Q: The target is the Velvet domain of the sexual development regulator VELC from Pyricularia oryzae: FSTSEYHLHVRQQPVAARSCGFGERDRRVIDPPPIVQMTIDDPSATPDQMQQRLRHPFSVVHCSIYNETGEEDNSAMPEDYRQQRRLMGTLVASPFVGKDENGEDGCFFCFPDLSCRTPGSFRLKFSLVVINPADMRQGLRTPIAATAMSDVLVVYNAKDFPGMQASTPLTRKLKEQGCLISIK

The starting nanobody, numbered sequentially along its chain, is: QLQLQESGPGLVKPSETLSLTCTVSGGSIISGSTFTGWIRQPPGKGLEWIGHILNSRSTPYNPSLENRVTISVDTSKNQFSLKLSSVTAADTAVYYCARFEILPGDYFYIDVRGQGTLVTVSS

This is the structural model for those sequences.
């Protein structure tokens, strides 16, 4: 019912990463950092009402890693490493409401610290959850309101990695407004 | 078993700062796919989201409170806290800390919620 009114699209695609294996960090993050935008289809809302809706929902976006075709969840490592996940970092993002590179308002979810343990070709799946505070109780299941799948992300061995790229205009614009995202 | 317990003063004077701590036992407070936060229920009203904190330390807050609220985490003590400044009688409520988990698939739910603590704002 309400899930049809929310939309999620990948505004900044993850492209490449250097695999980090076990114990490696920061400089091996997915580049560029994925940025996902939520929009709400509400034809009765004025611009002010839409701004309120974008700012008021208790919402988060979860990121999981899928195989290259996007059909199979690839989060698990071999059976002896079930507490070890293939995709690492902060897998849940909160909304940042601000202006994009064109000066237009948007609701963005940024994933600045994701990394991947193993080489391969993957896709990232983003799942939006909108929580109604009036329904909050233990064990309540809330359906996913929207999903989006990234383009193919290629994770390389170190010697094949093509290098980090300069930050995009969108990343720079969000950072200057206080978004927790790094600039290169 | 994972448990959450709120602690802090039950009475706060107007214009002062409400300060609560949530202690988590039997598990970690923040991971890549879990997060923690605060909700409240004013007398005779429904539950109201206050804010939450993520593993990234991003702290989204309810816009109606954002100018007055701070949520923080102390992982060494397995605790997270709420500070709400410049309180008025409208801030009287039962305050709950909560831990949220996103599971694989199509679902999300509150994993654990504390029993709640009443905070009264009064002279």
């Amino acid at each position: 019912f309400s899930t049809s009114e929310y939309h999620l699209h990948v505004r900044q695609q993850p492209v490449a990463a250097r695999s980090c294996g076990f114990g490696e960090r920061d400089r091996r993050v997915i580049d560029p950092p994925p940025i996902v935008q939520m929009t709400i289809d509400d034809p009765s809302a004025t611009p002010d009402q839409m701004q309120q809706r974008l700012r008021h929902p208790f919402s988060v976006v979860h990121c999981s890693i899928y195989n290259e075709t996007g059909e199979e969840d690839n989060s698990a490592m071999p059976e002896d490493y079930r507490q070890q996940r293939r995709l690492m970092g902060t897998l849940v993002a909160s909304p940042f409401v601000g202006k994009d590179e064109n000066g237009e308002d948007g609701c963005f979810f940024c994933f600045p610290d994701l990394s991947c343990r193993t080489p391969g070709s993957f896709r990232l799946k983003f799942s939006l959850v909108v929580i109604n505070p009036a329904d909050m109780r233990q064990g309540l299941r809330t359906p996913i309101a929207a999903t989006a799948m990234s383009d193919v992300l290629v994770v390389y061995n170190a010697k094949d990695f093509p290098g980090m790229q300069a930050s995009t205009p969108l990343t720079r614009k969000l950072k200057e407004q206080g978004c927790l995202i790094s600039i290169k | 078993q994972l448990q959450l317990q709120e602690s802090g003063p039950g009475l706060v004077k107007p214009s002062e700062t409400l300060s609560l701590t949530c202690t988590v036992s039997g598990g970690s407070i923040i991971s890549g796919s879990t997060f923690t936060g605060w909700i409240r229920q004013p007398p005779g009203k429904g539950l109201e989201w206050i804010g939450h904190i993520l593993n990234s330390r991003s702290t989204p807050y309810n816009p109606s409170l954002e100018n007055r609220v701070t949520i923080s985490v102390d992982t060494s003590k397995n605790q997270f806290s709420l500070k709400l400044s410049s309180v008025t009688a409208a801030d009287t409520a039962v305050y709950y800390c909560a831990r949220f988990e996103i599971l694989p698939g199509d679902y999300f739910y509150i994993d654990v919620r504390g029993q709640g603590t009443l905070v009264t704002v009064s002279s």

A: All structures and outcomes here are computed predictions, unconfirmed by experiment.

Q: Should I expect G32S/F100W/I102F to boost binding?

A: Yes, a boost is predicted, and all three replacements carry forward. In CDR3, F102 keeps isoleucine's contacts with target H62 and V92 and adds V60 and V129, suggesting that the ring covers this largely hydrophobic patch better. W100 loses target F58 and only grazes M136. In CDR1, S32 rests against target L91 but loses a backbone hydrogen bond to V92. No single replacement can be credited.

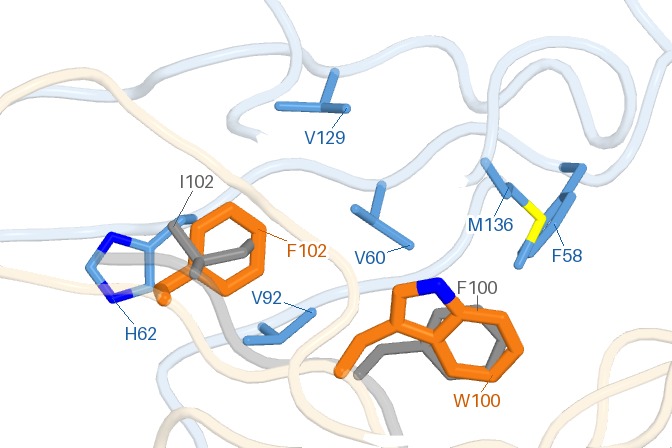
I102F and F100W, with old side chains gray and new ones orange, beside target F58, V60, H62, V92, V129 and M136 in blue. Only one of the repeated predictions is pictured each time, with dashes for its possible hydrogen bonds; a bond that most other predictions lack is treated as absent in the text.

Q: How would H52R/I110M change engagement with the target?

A: Predicted engagement weakens, so neither stays. In CDR2, R52 replaces glancing contacts with hydrogen bonds to target S94 and the S59 backbone, while M110 in CDR3 adds target Q138. Binder L54 and S56 lose packing, so arginine may unsettle its loop.

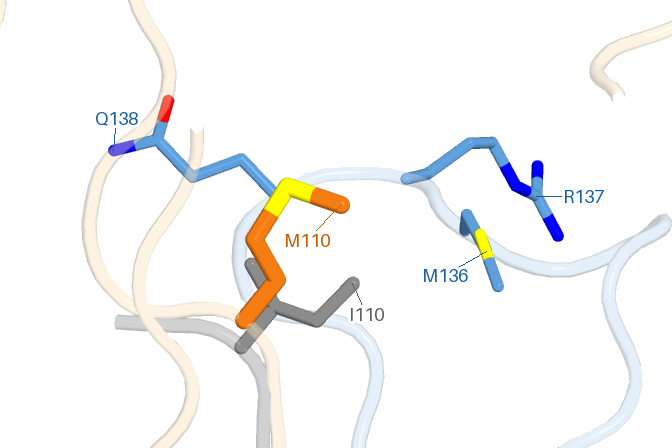
I110M beside target M136, R137 and Q138.

Q: Is the binder improved by L54V/D106R/I110L?

A: It appears not; modelled binding worsens, and the candidate is dropped. In CDR3, D106R exchanges a salt bridge to target K125 for a positive charge near target R141, a plausible source of repulsion. The shorter V54 also loses target A93 and S94, although L110 adds target R137 and Q138.

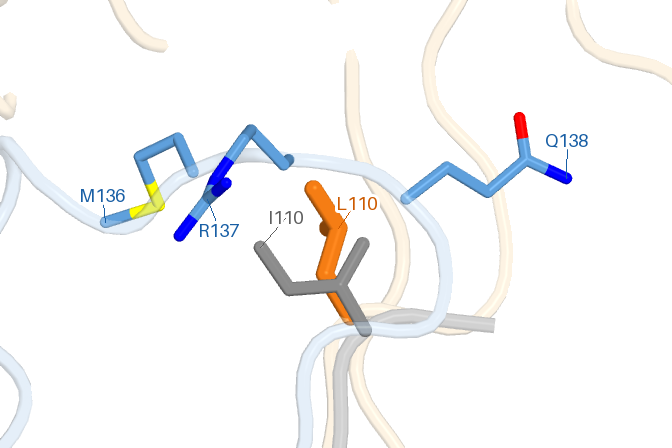
I110L beside target M136, R137 and Q138.

Q: Would one expect Y109Q/I110K to bind less well than the best design so far?

A: No, comparable binding is expected, and the pair is left behind. Q109 in CDR3 hydrogen-bonds to target T142, while K110 gives up target M136 and a backbone bond to G139. The binder also shifts, obscuring the individual effects.

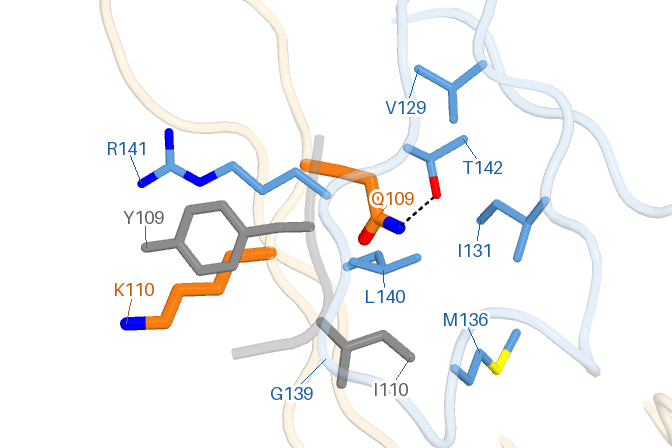
Y109Q/I110K near target M136, G139 and T142.

Q: After F35V/D106W, how well does the nanobody bind?

A: About as well as before, by prediction, so neither is kept. Shrinking F35 in CDR1 loosens contact with target V60, V92 and I131. W106 trades the salt bridge for packing against target S64 and Y66, which may offset the losses.

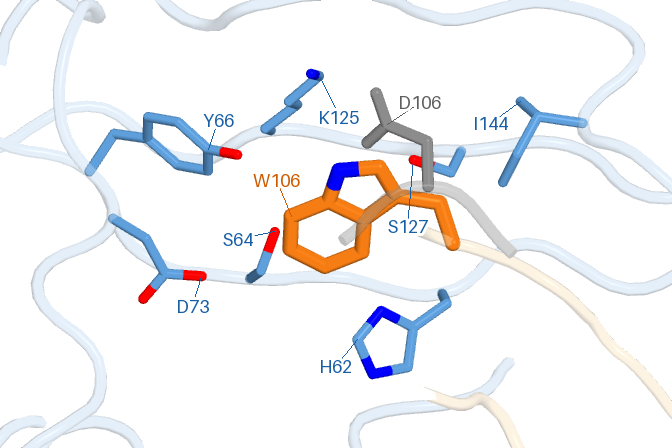
D106W near target S64, Y66, K125 and I144.

Q: Can you tell me whether S33D/I110L damages the interface?

A: Predicted binding holds level, and the pair is not adopted. D33 in CDR1 retains serine's hydrogen bond to target H62 and adds a salt bridge to R85. L110 moves from target M136 to R137 and Q138. Gains and losses may cancel.

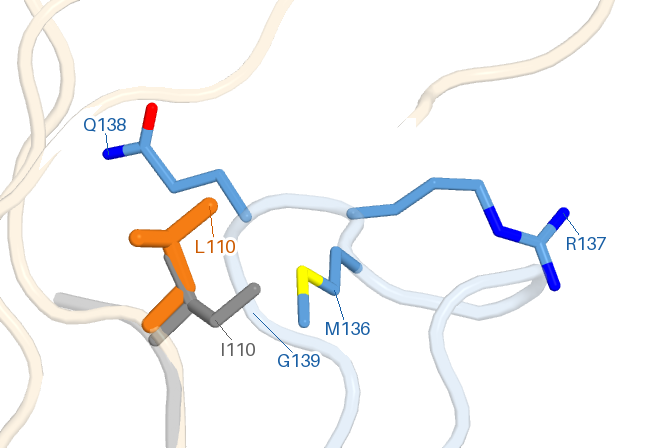
I110L alongside target M136 through G139.

Q: Should I expect a boost from S32K/I110W?

A: No, expect no change, so the design stays as it is. K32 adds packing against target M88 and G89 but approaches the positively charged R117. W110 adds target R137, Q138 and a backbone bond to L140. Repulsion may offset the extra contact.

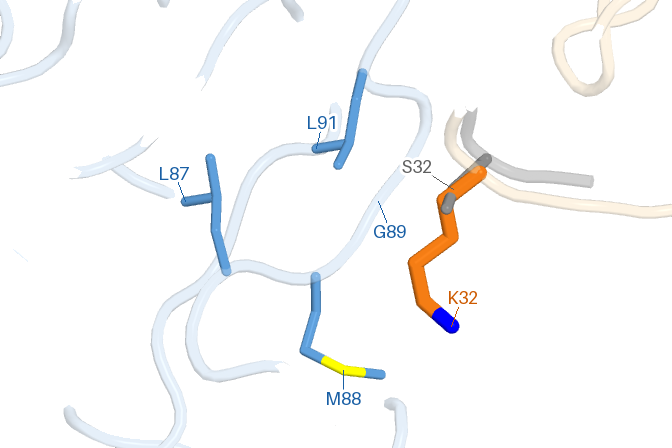
S32K beside target L87, M88, G89 and L91.

Q: How would Y109K alone change engagement?

A: It probably weakens predicted engagement, and is set aside. Tyrosine lies against target G139, whereas lysine merely brushes G139, L140 and R141. A flexible, positive side chain may settle poorly near that arginine.

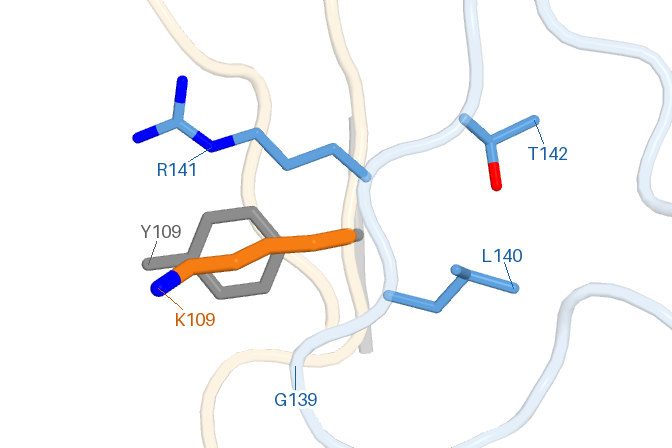
Y109K alongside target G139 through T142.

Q: Is the binder improved by F108K?

A: It appears so in the prediction, and K108 carries forward. This CDR3 position leaves target V129 and I131 and loses its backbone bond to T142, lying against R141 and T142 instead. Binder Y109 now takes over target V129 and that backbone bond, while binder Y107 hydrogen-bonds to target K125. The benefit may come from a rearranged loop rather than from the charge.

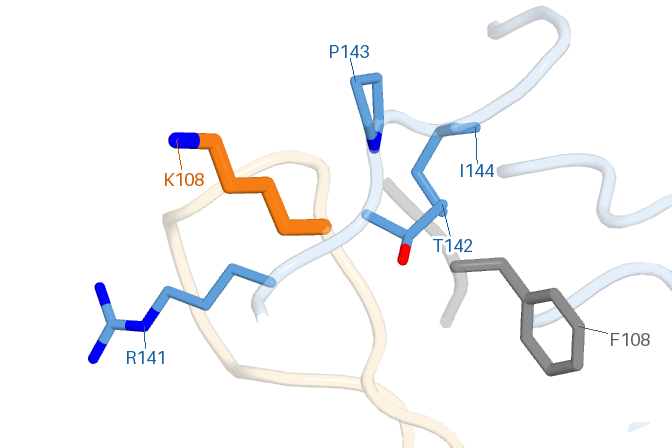
F108K near target R141 through I144, with the old binder laid onto the new pose.

Q: Would one expect S33D/Y109K to bind less well than the best design so far?

A: Yes, weaker binding is expected, and both are discarded. D33 again pairs with target R85, but K109 loses target V129 and the T142 backbone bond, despite touching I131. That suggests lysine is a poor substitute for this ring.

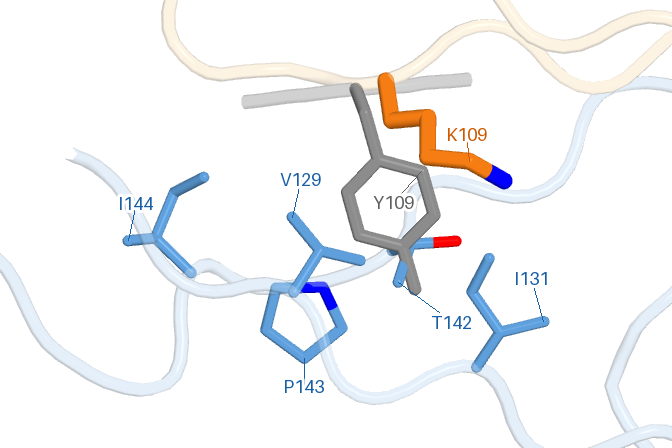
Y109K near target V129, I131 and T142.

Q: After S33D/N55Q, how well does it bind?

A: Better than before, the prediction says, making this the best design so far. D33 forms its salt bridge with target R85. In CDR2, N55 has no consistent partner, while the longer glutamine hydrogen-bonds to the target backbone at G89 and L91. Either replacement, or both, could be responsible.

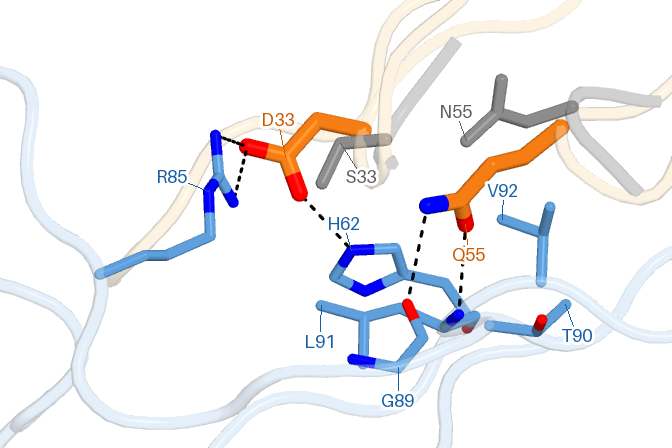
S33D/N55Q near target H62, R85, G89 and L91.

Q: Can you tell me whether P60N/I110L damages the interface?

A: Yes, predicted binding suffers, so the pair is dropped. N60 in CDR2 hydrogen-bonds to the target P57 backbone and reaches P95, while L110 swaps target G139 for L140. Binder S32 and Q55 each lose a hydrogen bond, but other contacts form, leaving the cause unclear.

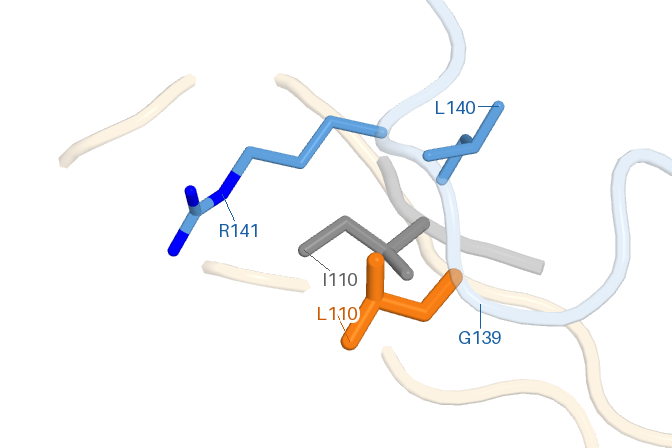
I110L beside target G139, L140 and R141.

Q: Should I expect S32G/D33N to boost binding?

A: No, expect no change; S32 and D33 remain. Glycine loses target L91 and R85, and neutral asparagine loses the salt bridge, yet both still hydrogen-bond to target H62. The link to target R85 therefore seems dispensable here.

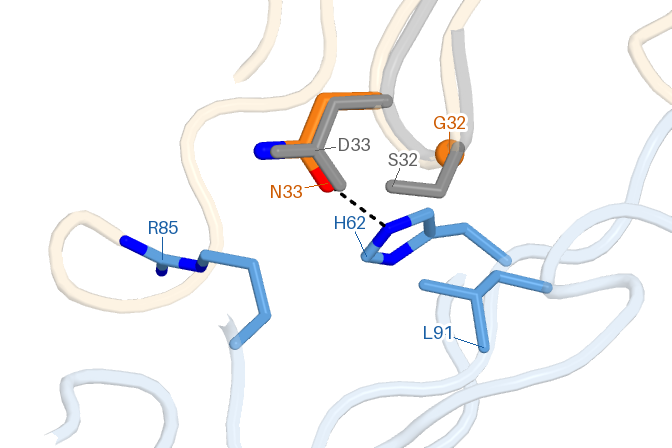
S32G/D33N near target H62, R85 and L91.

Q: How would Q55R change engagement?

A: It leaves modelled engagement unchanged, so glutamine stays. Arginine loses the bonds to target G89 and L91 and finds no lasting partner, which suggests that those bonds are not essential either.

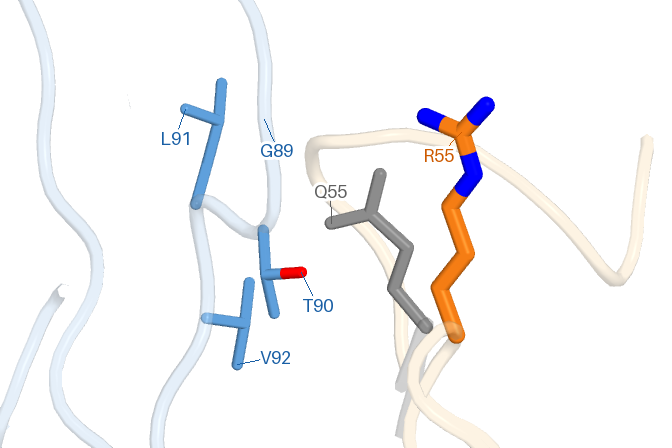
Q55R alongside target G89 through V92.

Q: Is the binder improved by L54V/P60N?

A: It appears so, with a slight predicted gain, and both carry forward. V54 keeps target V92 and exchanges V60 and S94 for T90, while N60 moves from target P57 to P95. Binder S32 gains bonds to the target backbone at G89 and L91, perhaps reflecting a closer fit. Each replacement also appears in an earlier losing candidate, so the surrounding residues seem to matter.

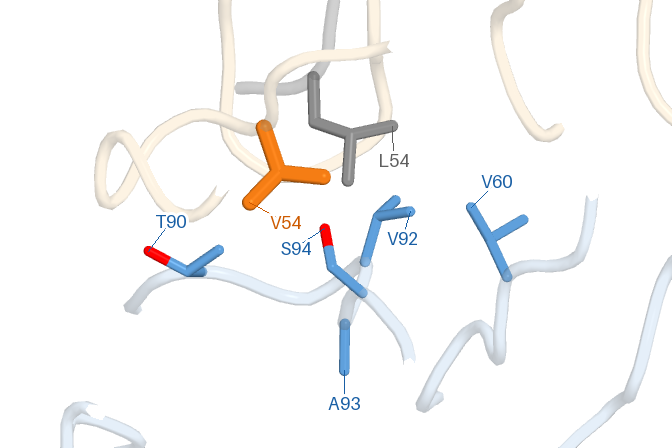
L54V near target V60, T90, V92 and S94.

Q: Would one expect S32V/D106F to bind less well than the best design so far?

A: No, comparable binding is expected, and neither is adopted. V32 preserves the backbone bonds to target L91 and V92. F106 gives up polar links to target Y66 and K125 and rests against R141. Binder Y107 gains a hydrogen bond to target Y66, possibly compensating.

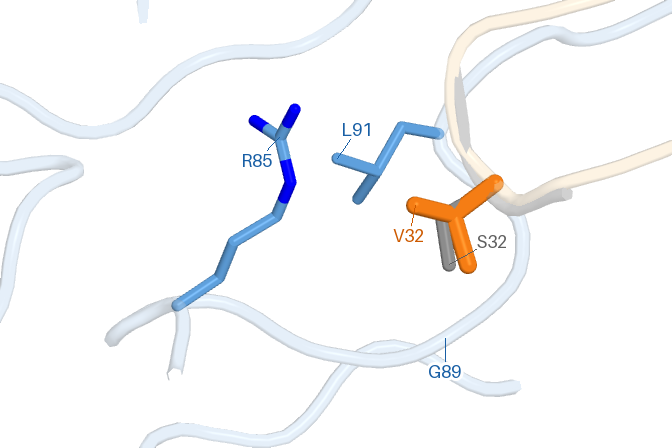
S32V near target R85, G89 and L91.

Q: Which design is best overall?

A: The one carrying G32S/S33D/L54V/N55Q/P60N/F100W/I102F/F108K, which has a confidently modelled interface and is predicted to bind far better than the start: QLQLQESGPGLVKPSETLSLTCTVSGGSIISSDTFTGWIRQPPGKGLEWIGHIVQSRSTNYNPSLENRVTISVDTSKNQFSLKLSSVTAADTAVYYCARWEFLPGDYKYIDVRGQGTLVTVSS

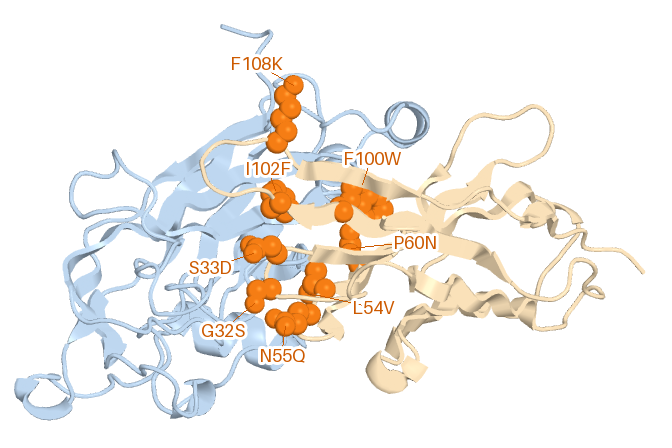
The whole final complex, with the target pale blue, the binder pale orange and changed side chains as orange spheres.

Q: What does this target want from a binder?

A: The predictions favor aromatic side chains at binder positions 35, 100, 102 and 109, covering the hydrophobic surface of target F58, V60, V92, V129, I131 and M136, supported by binder W49 and H52. Binder position 32 pairs with the backbone of target L91 and V92 and tolerates several side chains, while a small polar residue at 33 hydrogen-bonds to target H62.

They also favor lysine over phenylalanine at binder 108 and, slightly, valine at 54 together with asparagine at 60. The salt bridges from binder D33 and D106 appear replaceable. The predictions argue against lysine at binder 109 and, less certainly because neither is tested alone, arginine at 52 or 106. No candidate that changes binder I110 comes out ahead, even when it adds contacts.